Interviewer: The target is an Hpt domain protein from Pseudovibrio, with this sequence: MQAQELRRTMASSTGSDKSSQEHIRVPNDLSKKVRKMSTIEAAKFDPVKAAEEAIEKLSDKFESWMGSEVDCLKEANQAAQDADFTEETYDSLFRCAHDIKGQAETLGFPLVGRVANNLTLLLVAAKAQETYPKELIAQHVSAINAMISEDARDDTNKLGVALVSRLEEASKPLTQLIDS

The starting minibinder is: HHHHHHHRRMNRLIRILRQVILNIARQAARSIGDPAEREVQIEELEELAIEAEALAEEEARNRQ

Predicted structure:
């Protein structure tokens, strides 16, 4: 099973309603037996609570995973900036951005996913025109990092939405040239 | 409880947003042909970016 789906559910839910359709315990409701057999102790060993705690621990691991992906992005950006976007450093940076684009929504950060998507489009356009907007590229990387730090996940964070929109606006002069 | 580090550091999103807005404005200003006009516009844009950062700091303080 994909741990990503469990984490998305936890990341996008409030309280204990994550994965509500499954409750993420064995379908045969062991809790009914627990209520009978050792209900005495079952208040202390709640299978539903144990499952929720395991899901929470998986969610913590996925947030750490997002941080690692962002660290790789930052390193690849620094290398590309330092080397003036050679083919090798461009490829490394693009892969990091593409990996984040593919994972961010599942890991609970849809706004990061939008920034990473726009960054991949910007990188394609820049390579095609052999003109790299270094500051704008760095601003995308900084935005992704800041969204993780500030826990800016989705459309409920209006500042995060504004930032994504402005990054997309700033990129349009380059990215719209490849749409034709 | 308090979000001291969050608000005291200034929200990182606000700083980056200012930088991106400045980037957009500099792109537009670079199409100005007169160098003196171009420099004036860039200076005014820098002042607006500073003002926006100051307002964001005040907003963070007021939300405490």
């Amino acid at each position: 099973m994909q741990a990503q789906e469990l984490r998305r559910t936890m990341a996008s839910s409030t309280g204990s309603d994550k994965s509500s359709q499954e409750h993420i315990r064995v379908p045969n409701d062991l809790s009914k037996k627990v209520r009978k057999m050792s209900t005495i102790e079952a208040a202390k060993f709640d299978p539903v609570k144990a499952a929720e705690e395991a899901i929470e621990k998986l969610s913590d691991k996925f947030e750490s995973w997002m941080g690692s992906e962002v660290d790789c992005l930052k390193e690849a950006n620094q290398a590309a900036q330092d080397a003036d976007f050679t083919e090798e450093t461009y490829d490394s940076l693009f892969r990091c951005a593409h990996d984040i684009k593919g994972q961010a929504e599942t890991l609970g950060f849809p706004l990061v996913g939008r920034v990473a998507n726009n960054l991949t489009l910007l990188l394609v356009a820049a390579k095609a025109q052999e003109t790299y907007p270094k500051e704008l590229i760095a601003q995308h990387v900084s935005a992704i990092n800041a969204m993780i730090s500030e826990d800016a996940r989705d459309d409920t964070n209006k500042l995060g939405v504004a930032l994504v929109s402005r990054l997309e606006e700033a990129s349009k002069p380059l990215t719209q040239l490849i749409d034709s | 409880h308090h979000h001291h580090h969050h608000h005291r550091r200034m929200n990182r999103l606000i700083r980056i947003l200012r930088q991106v807005i400045l980037n957009i404005a500099r792109q537009a200003a670079r199409s100005i042909g007169d160098p003196a006009e171009r420099e004036v516009q860039i200076e005014e844009l820098e002042e607006l970016a500073i003002e926006a950062e100051a307002l964001a700091e005040e907003e963070a303080r007021n939300r405490q």

Designer: All structures and binding effects here are model predictions, and experiments might show something different.

Interviewer: What does L13F in the binder do?

Designer: Predicted affinity is lower. L13 nestles among the target's A146, M147, E150 and L159, and with phenylalanine the model cannot place the binder reliably. The rigid ring may fit that patch poorly. We keep the starting design as the parent sequence, the best so far, on which the next step builds.

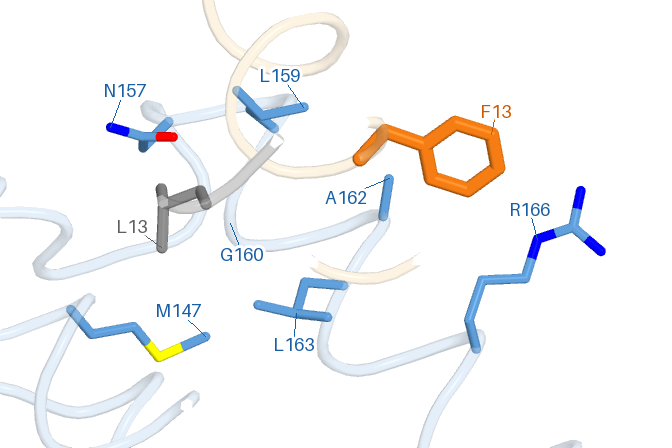
Binder substitution L13F overlaid on the parent pose near target M147, L159 and L163, with the old side chain gray, the new one orange and target residues blue. In every panel, a dashed line is a polar contact in that particular model; a bond that most other predictions lack is treated as absent in the text.

Interviewer: And L13M with I16N?

Designer: The pair comes out behind in the prediction, with no dependable binding position. Binder I16 lies against the target's S142, A143 and L163, so asparagine would bring a polar amide into a largely nonpolar spot. That could be the cost, though the flexible methionine may contribute.

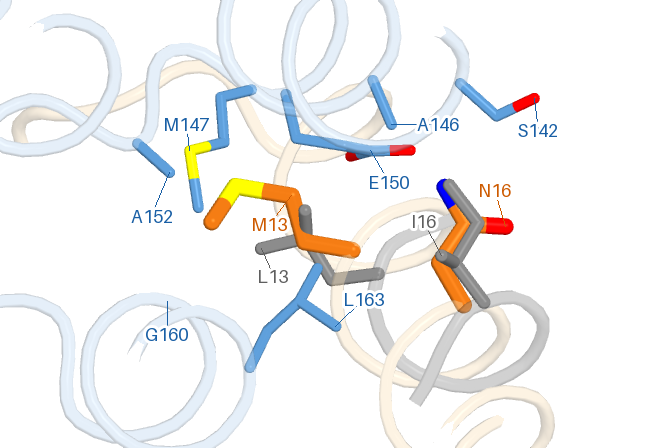
L13M and I16N overlaid near target S142, A146, M147 and L163.

Interviewer: What about L13I with Q27E?

Designer: They are expected to reduce affinity, and the binder's placement becomes uncertain. Isoleucine branches closer to the backbone than leucine, changing the shape offered to the target. Binder Q27 hydrogen-bonds to the backbone of target A170, and glutamate lacks its amide donor. Either change could be responsible.

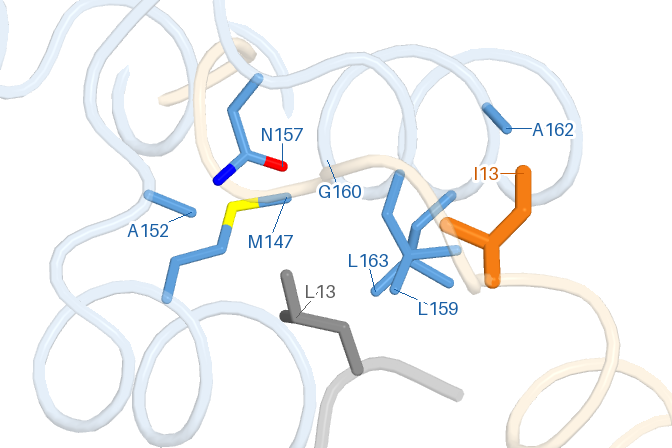
L13I overlaid near target M147, L159 and L163.

Interviewer: How do L13V and I14F fare?

Designer: Predicted affinity is much lower, and no trustworthy complex emerges. Both original residues touch the target's L159 from the binder's first helix. Shrinking one while enlarging the other probably spoils their joint fit.

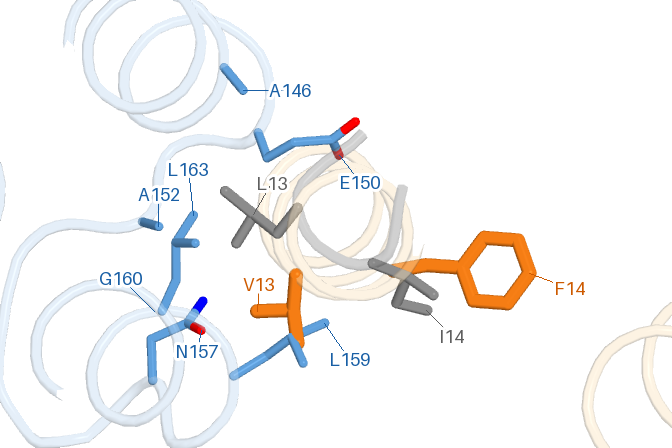
L13V and I14F overlaid near target A146, E150 and L159.

Interviewer: Further along that helix, what happens with N23D and R26Y?

Designer: The modelled interface deteriorates, leaving the binding position unresolved. Binder N23 hydrogen-bonds to target Q139, and R26 forms a salt bridge with target E135. The pair removes that positive partner and adds a negative charge near E135, which plausibly hurts. The starting design remains the parent sequence.

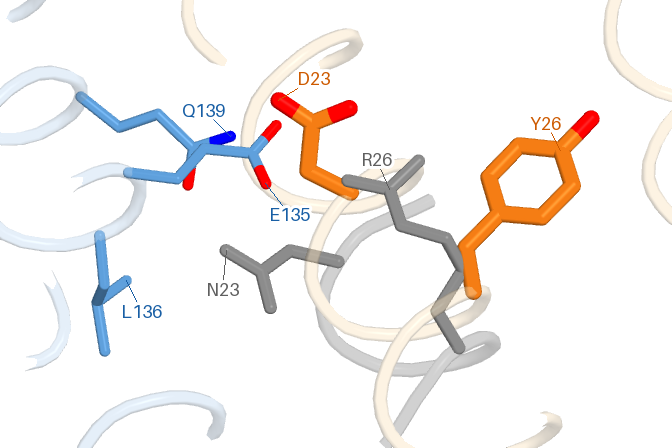
N23D and R26Y overlaid near target E135, L136 and Q139.

Interviewer: And N23Y alone?

Designer: It is expected to enhance affinity. The hydrogen bond to target Q139 gives way to tyrosine contacts with the target's E135, L136 and A170. The broad ring seems to gain more by covering that surface than the small amide earns from its bond. Y23 joins the parent sequence.

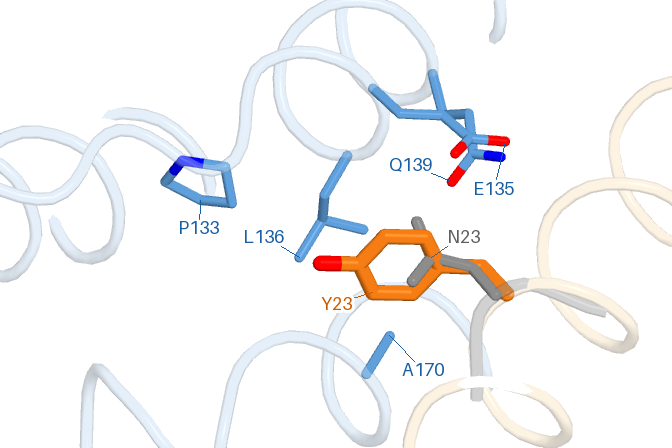
N23Y with target E135, L136, Q139 and A170.

Interviewer: What follows from I16P with L17M?

Designer: They come out far behind in the prediction, without a credible docked arrangement. Binder I16 and L17 both touch target L163, and L17 also reaches target A162 and R166. Proline lacks the backbone hydrogen a helix needs, so it is the likelier culprit, but this step cannot separate the two.

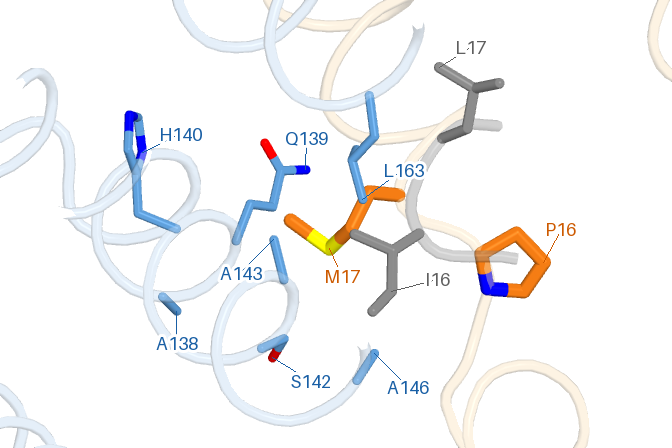
I16P and L17M overlaid near target S142, A143 and L163.

Interviewer: What does L48D do in the binder's second helix?

Designer: Predicted affinity is essentially unchanged. Leucine and aspartate each only graze the target's R166, so there appears to be little to lose or gain in this parent sequence. L48 stays.

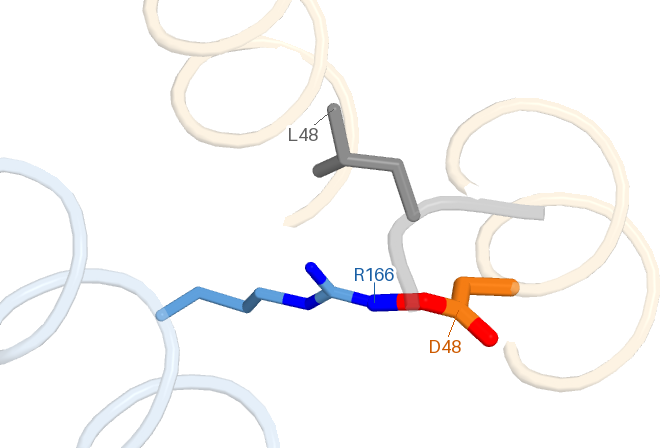
L48D beside target R166, with the earlier binder overlaid on the new pose.

Interviewer: And V20G?

Designer: The modelled interface deteriorates sharply, and the binder has no well-defined position. V20 sits among the target's Q139, R166 and L167. Glycine removes the side chain filling that space and also tends to destabilize helices, so both effects may count. We keep valine.

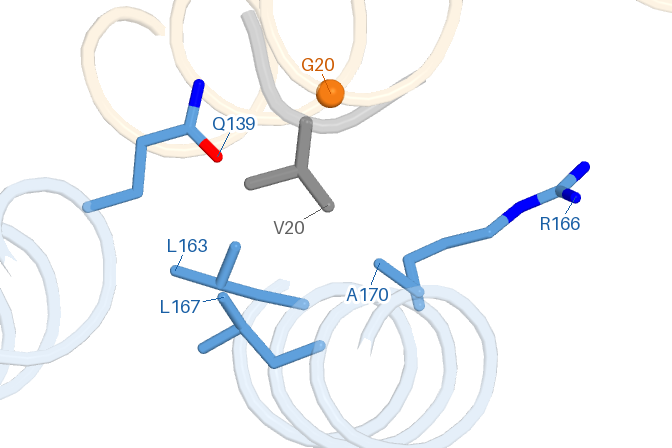
V20G overlaid near target Q139, R166 and L167.

Interviewer: What about R8P with R12H?

Designer: Predicted affinity is higher, and both enter the parent sequence. Binder position 8 is in a loop and makes no lasting target contact either way. At the start of the first helix, H12 gives up arginine's hydrogen bond to target S149, newly touches target A146, and keeps its contact and backbone hydrogen bond with target E150. The compact ring may sit better there, or proline may restrain the loop; neither is tested alone.

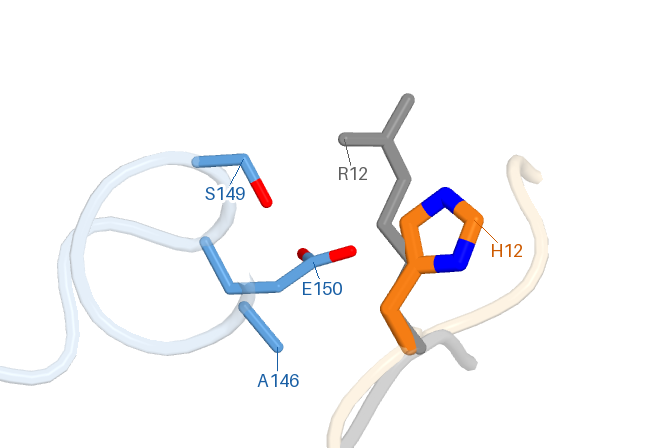
R12H with target A146, S149 and E150.

Interviewer: How does N11D with V20M turn out?

Designer: It is expected to reduce affinity greatly, and the model settles on no convincing complex. Binder N11 lightly brushes target E150 and L159, so aspartate could be repelled by E150. Methionine may be too long for valine's space. Together with V20G, that suggests position 20 needs a close size match, although N11D clouds the inference.

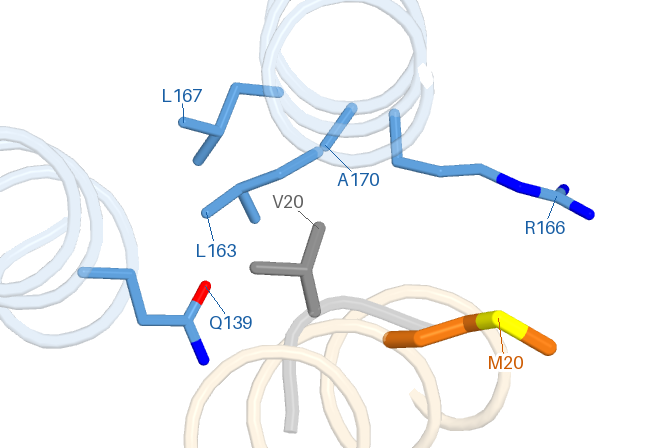
V20M overlaid near target Q139, R166 and L167.

Interviewer: And H5R with I24E?

Designer: The modelled interface improves, so both are carried forward. Binder position 5 has no persistent target contact before or after. I24 touches the target's R166, E169 and A170, whereas E24 forms a salt bridge with R166 and still meets A170. Binder I21 loses contact with R166, while in the second helix L48 gains it and L55 meets target K158 and L159. The charge pairing is an attractive explanation, but it is not isolated from H5R.

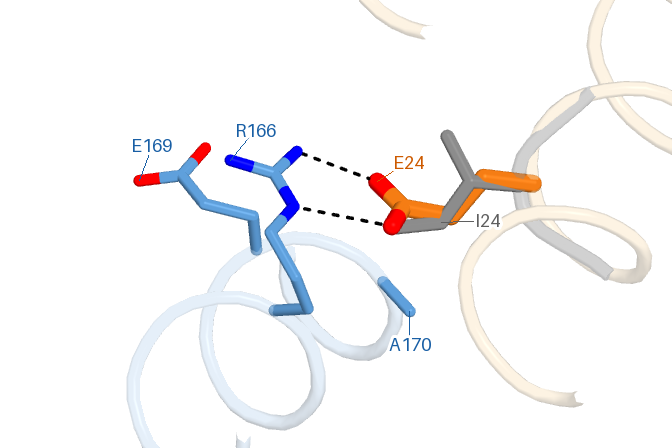
I24E with target R166, E169 and A170.

Interviewer: What does L13F do in this parent sequence, together with L48F?

Designer: The pair falls far behind in the prediction. F13 keeps leucine's partners and adds the target's A152, G160 and L163, but binder N11 and H12 lose their contacts with target E150, including the backbone hydrogen bond. F48 loses its hold on target R166. New contacts from binder Q19, I21 and E24 do not compensate. The ring at 13 may displace the start of the helix, though L48F could share the blame. Touching more residues need not mean fitting better.

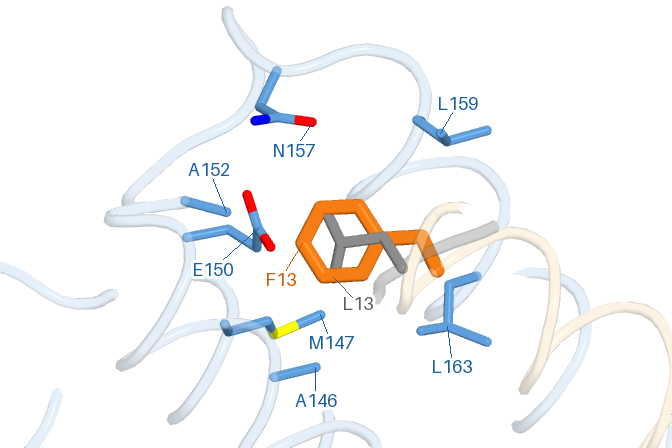
L13F with target A146, M147, E150 and L159.

Interviewer: And L48D by itself, in this parent sequence?

Designer: Predicted affinity is now far lower. Binder L48 has come to rest against target R166, and aspartate makes no stable contact there despite its opposite charge. Binder I21 regains R166, but Y23 loses target A170, L55 loses target L159, and the salt bridge from binder R63 to target E150 disappears. The earlier neutral substitution probably matters now because leucine has become part of the interface.

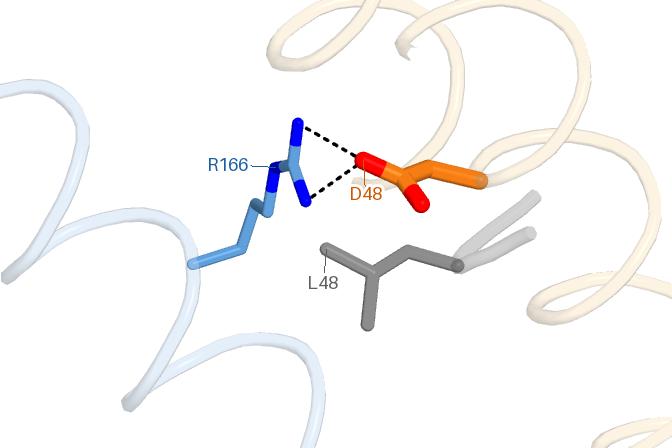
L48D beside target R166.

Interviewer: What happens with P35E?

Designer: It is expected to reduce affinity substantially. Neither residue at this position in the binder's second helix makes sustained target contact, so direct contacts cannot explain it. Elsewhere, binder Y23, L48 and L55 lose target A170, R166 and K158, respectively. Proline may help set how the two helices lie, but that is conjecture.

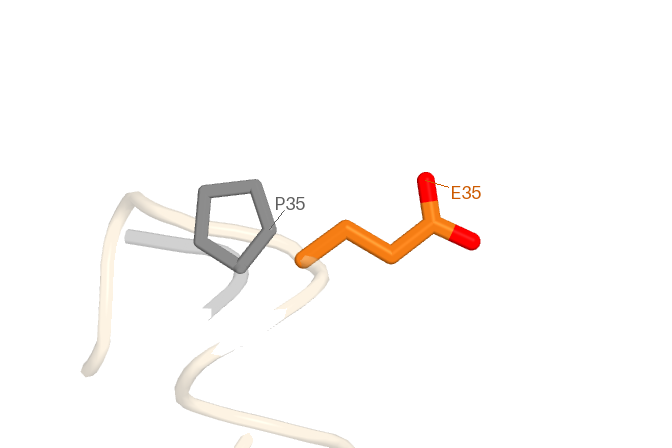
P35E with the earlier binder overlaid on the new pose and no target residue close enough to draw.

Interviewer: And E59M?

Designer: The modelled interface deteriorates markedly. Binder E59 only skims target N157 and L159. Methionine makes firmer contact with L159, but the salt bridge between binder R63 and target E150 is lost. Glutamate may help position R63, one helical turn away. The parent sequence keeps E59.

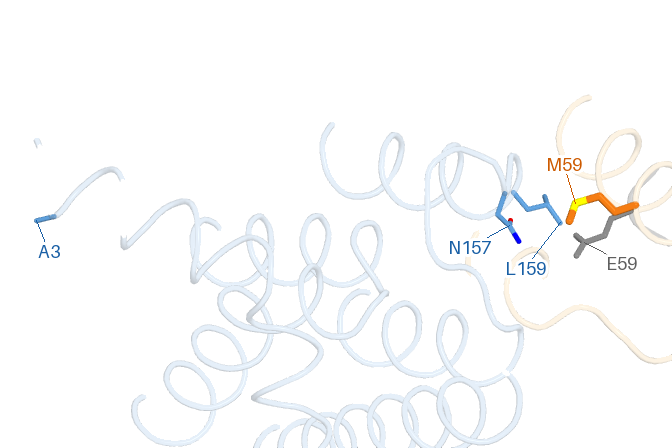
E59M with target A3, N157 and L159.

Interviewer: Which design is best overall?

Designer: The one carrying H5R, R8P, R12H, N23Y and I24E. It comes out far ahead of the start in the prediction, with a confidently modelled interface: HHHHRHHPRMNHLIRILRQVILYEARQAARSIGDPAEREVQIEELEELAIEAEALAEEEARNRQ

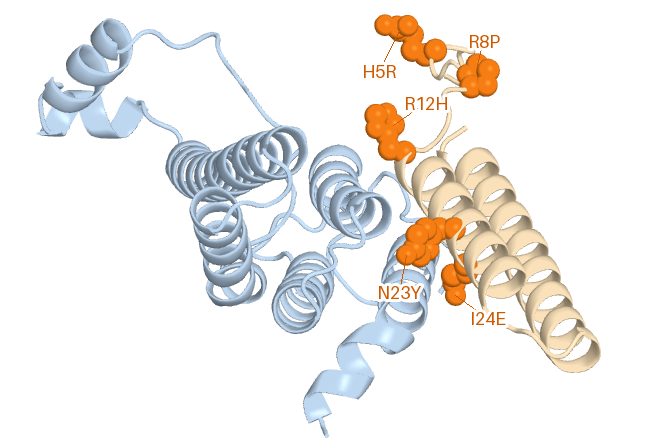
The final complex, with the target pale blue, the binder pale orange and the side chains that differ from the start as orange spheres.

Interviewer: What does this target want from a binder?

Designer: The predictions favor a first helix with a closely fitted aliphatic face: L13, I14, I16, L17 and V20, covering the target's surface around A143, A146, M147, L159, L163 and L167. Around that core, they favor tyrosine at binder position 23, beside target L136 and A170, and complementary charges: binder E24 with target R166, R26 with target E135, and R63 with target E150. Binder H12 also meets E150, although its benefit, like that of E24, is seen only in a paired substitution. The second helix contributes nonpolar contacts through L48, L55 and A56.

The predictions argue against phenylalanine at binder position 13 and glycine at 20, and, less directly, against other reshaping of the core or proline or polar residues at 16. They favor keeping L48 once it meets the target, and keeping P35 and E59 even though these make little or no direct contact.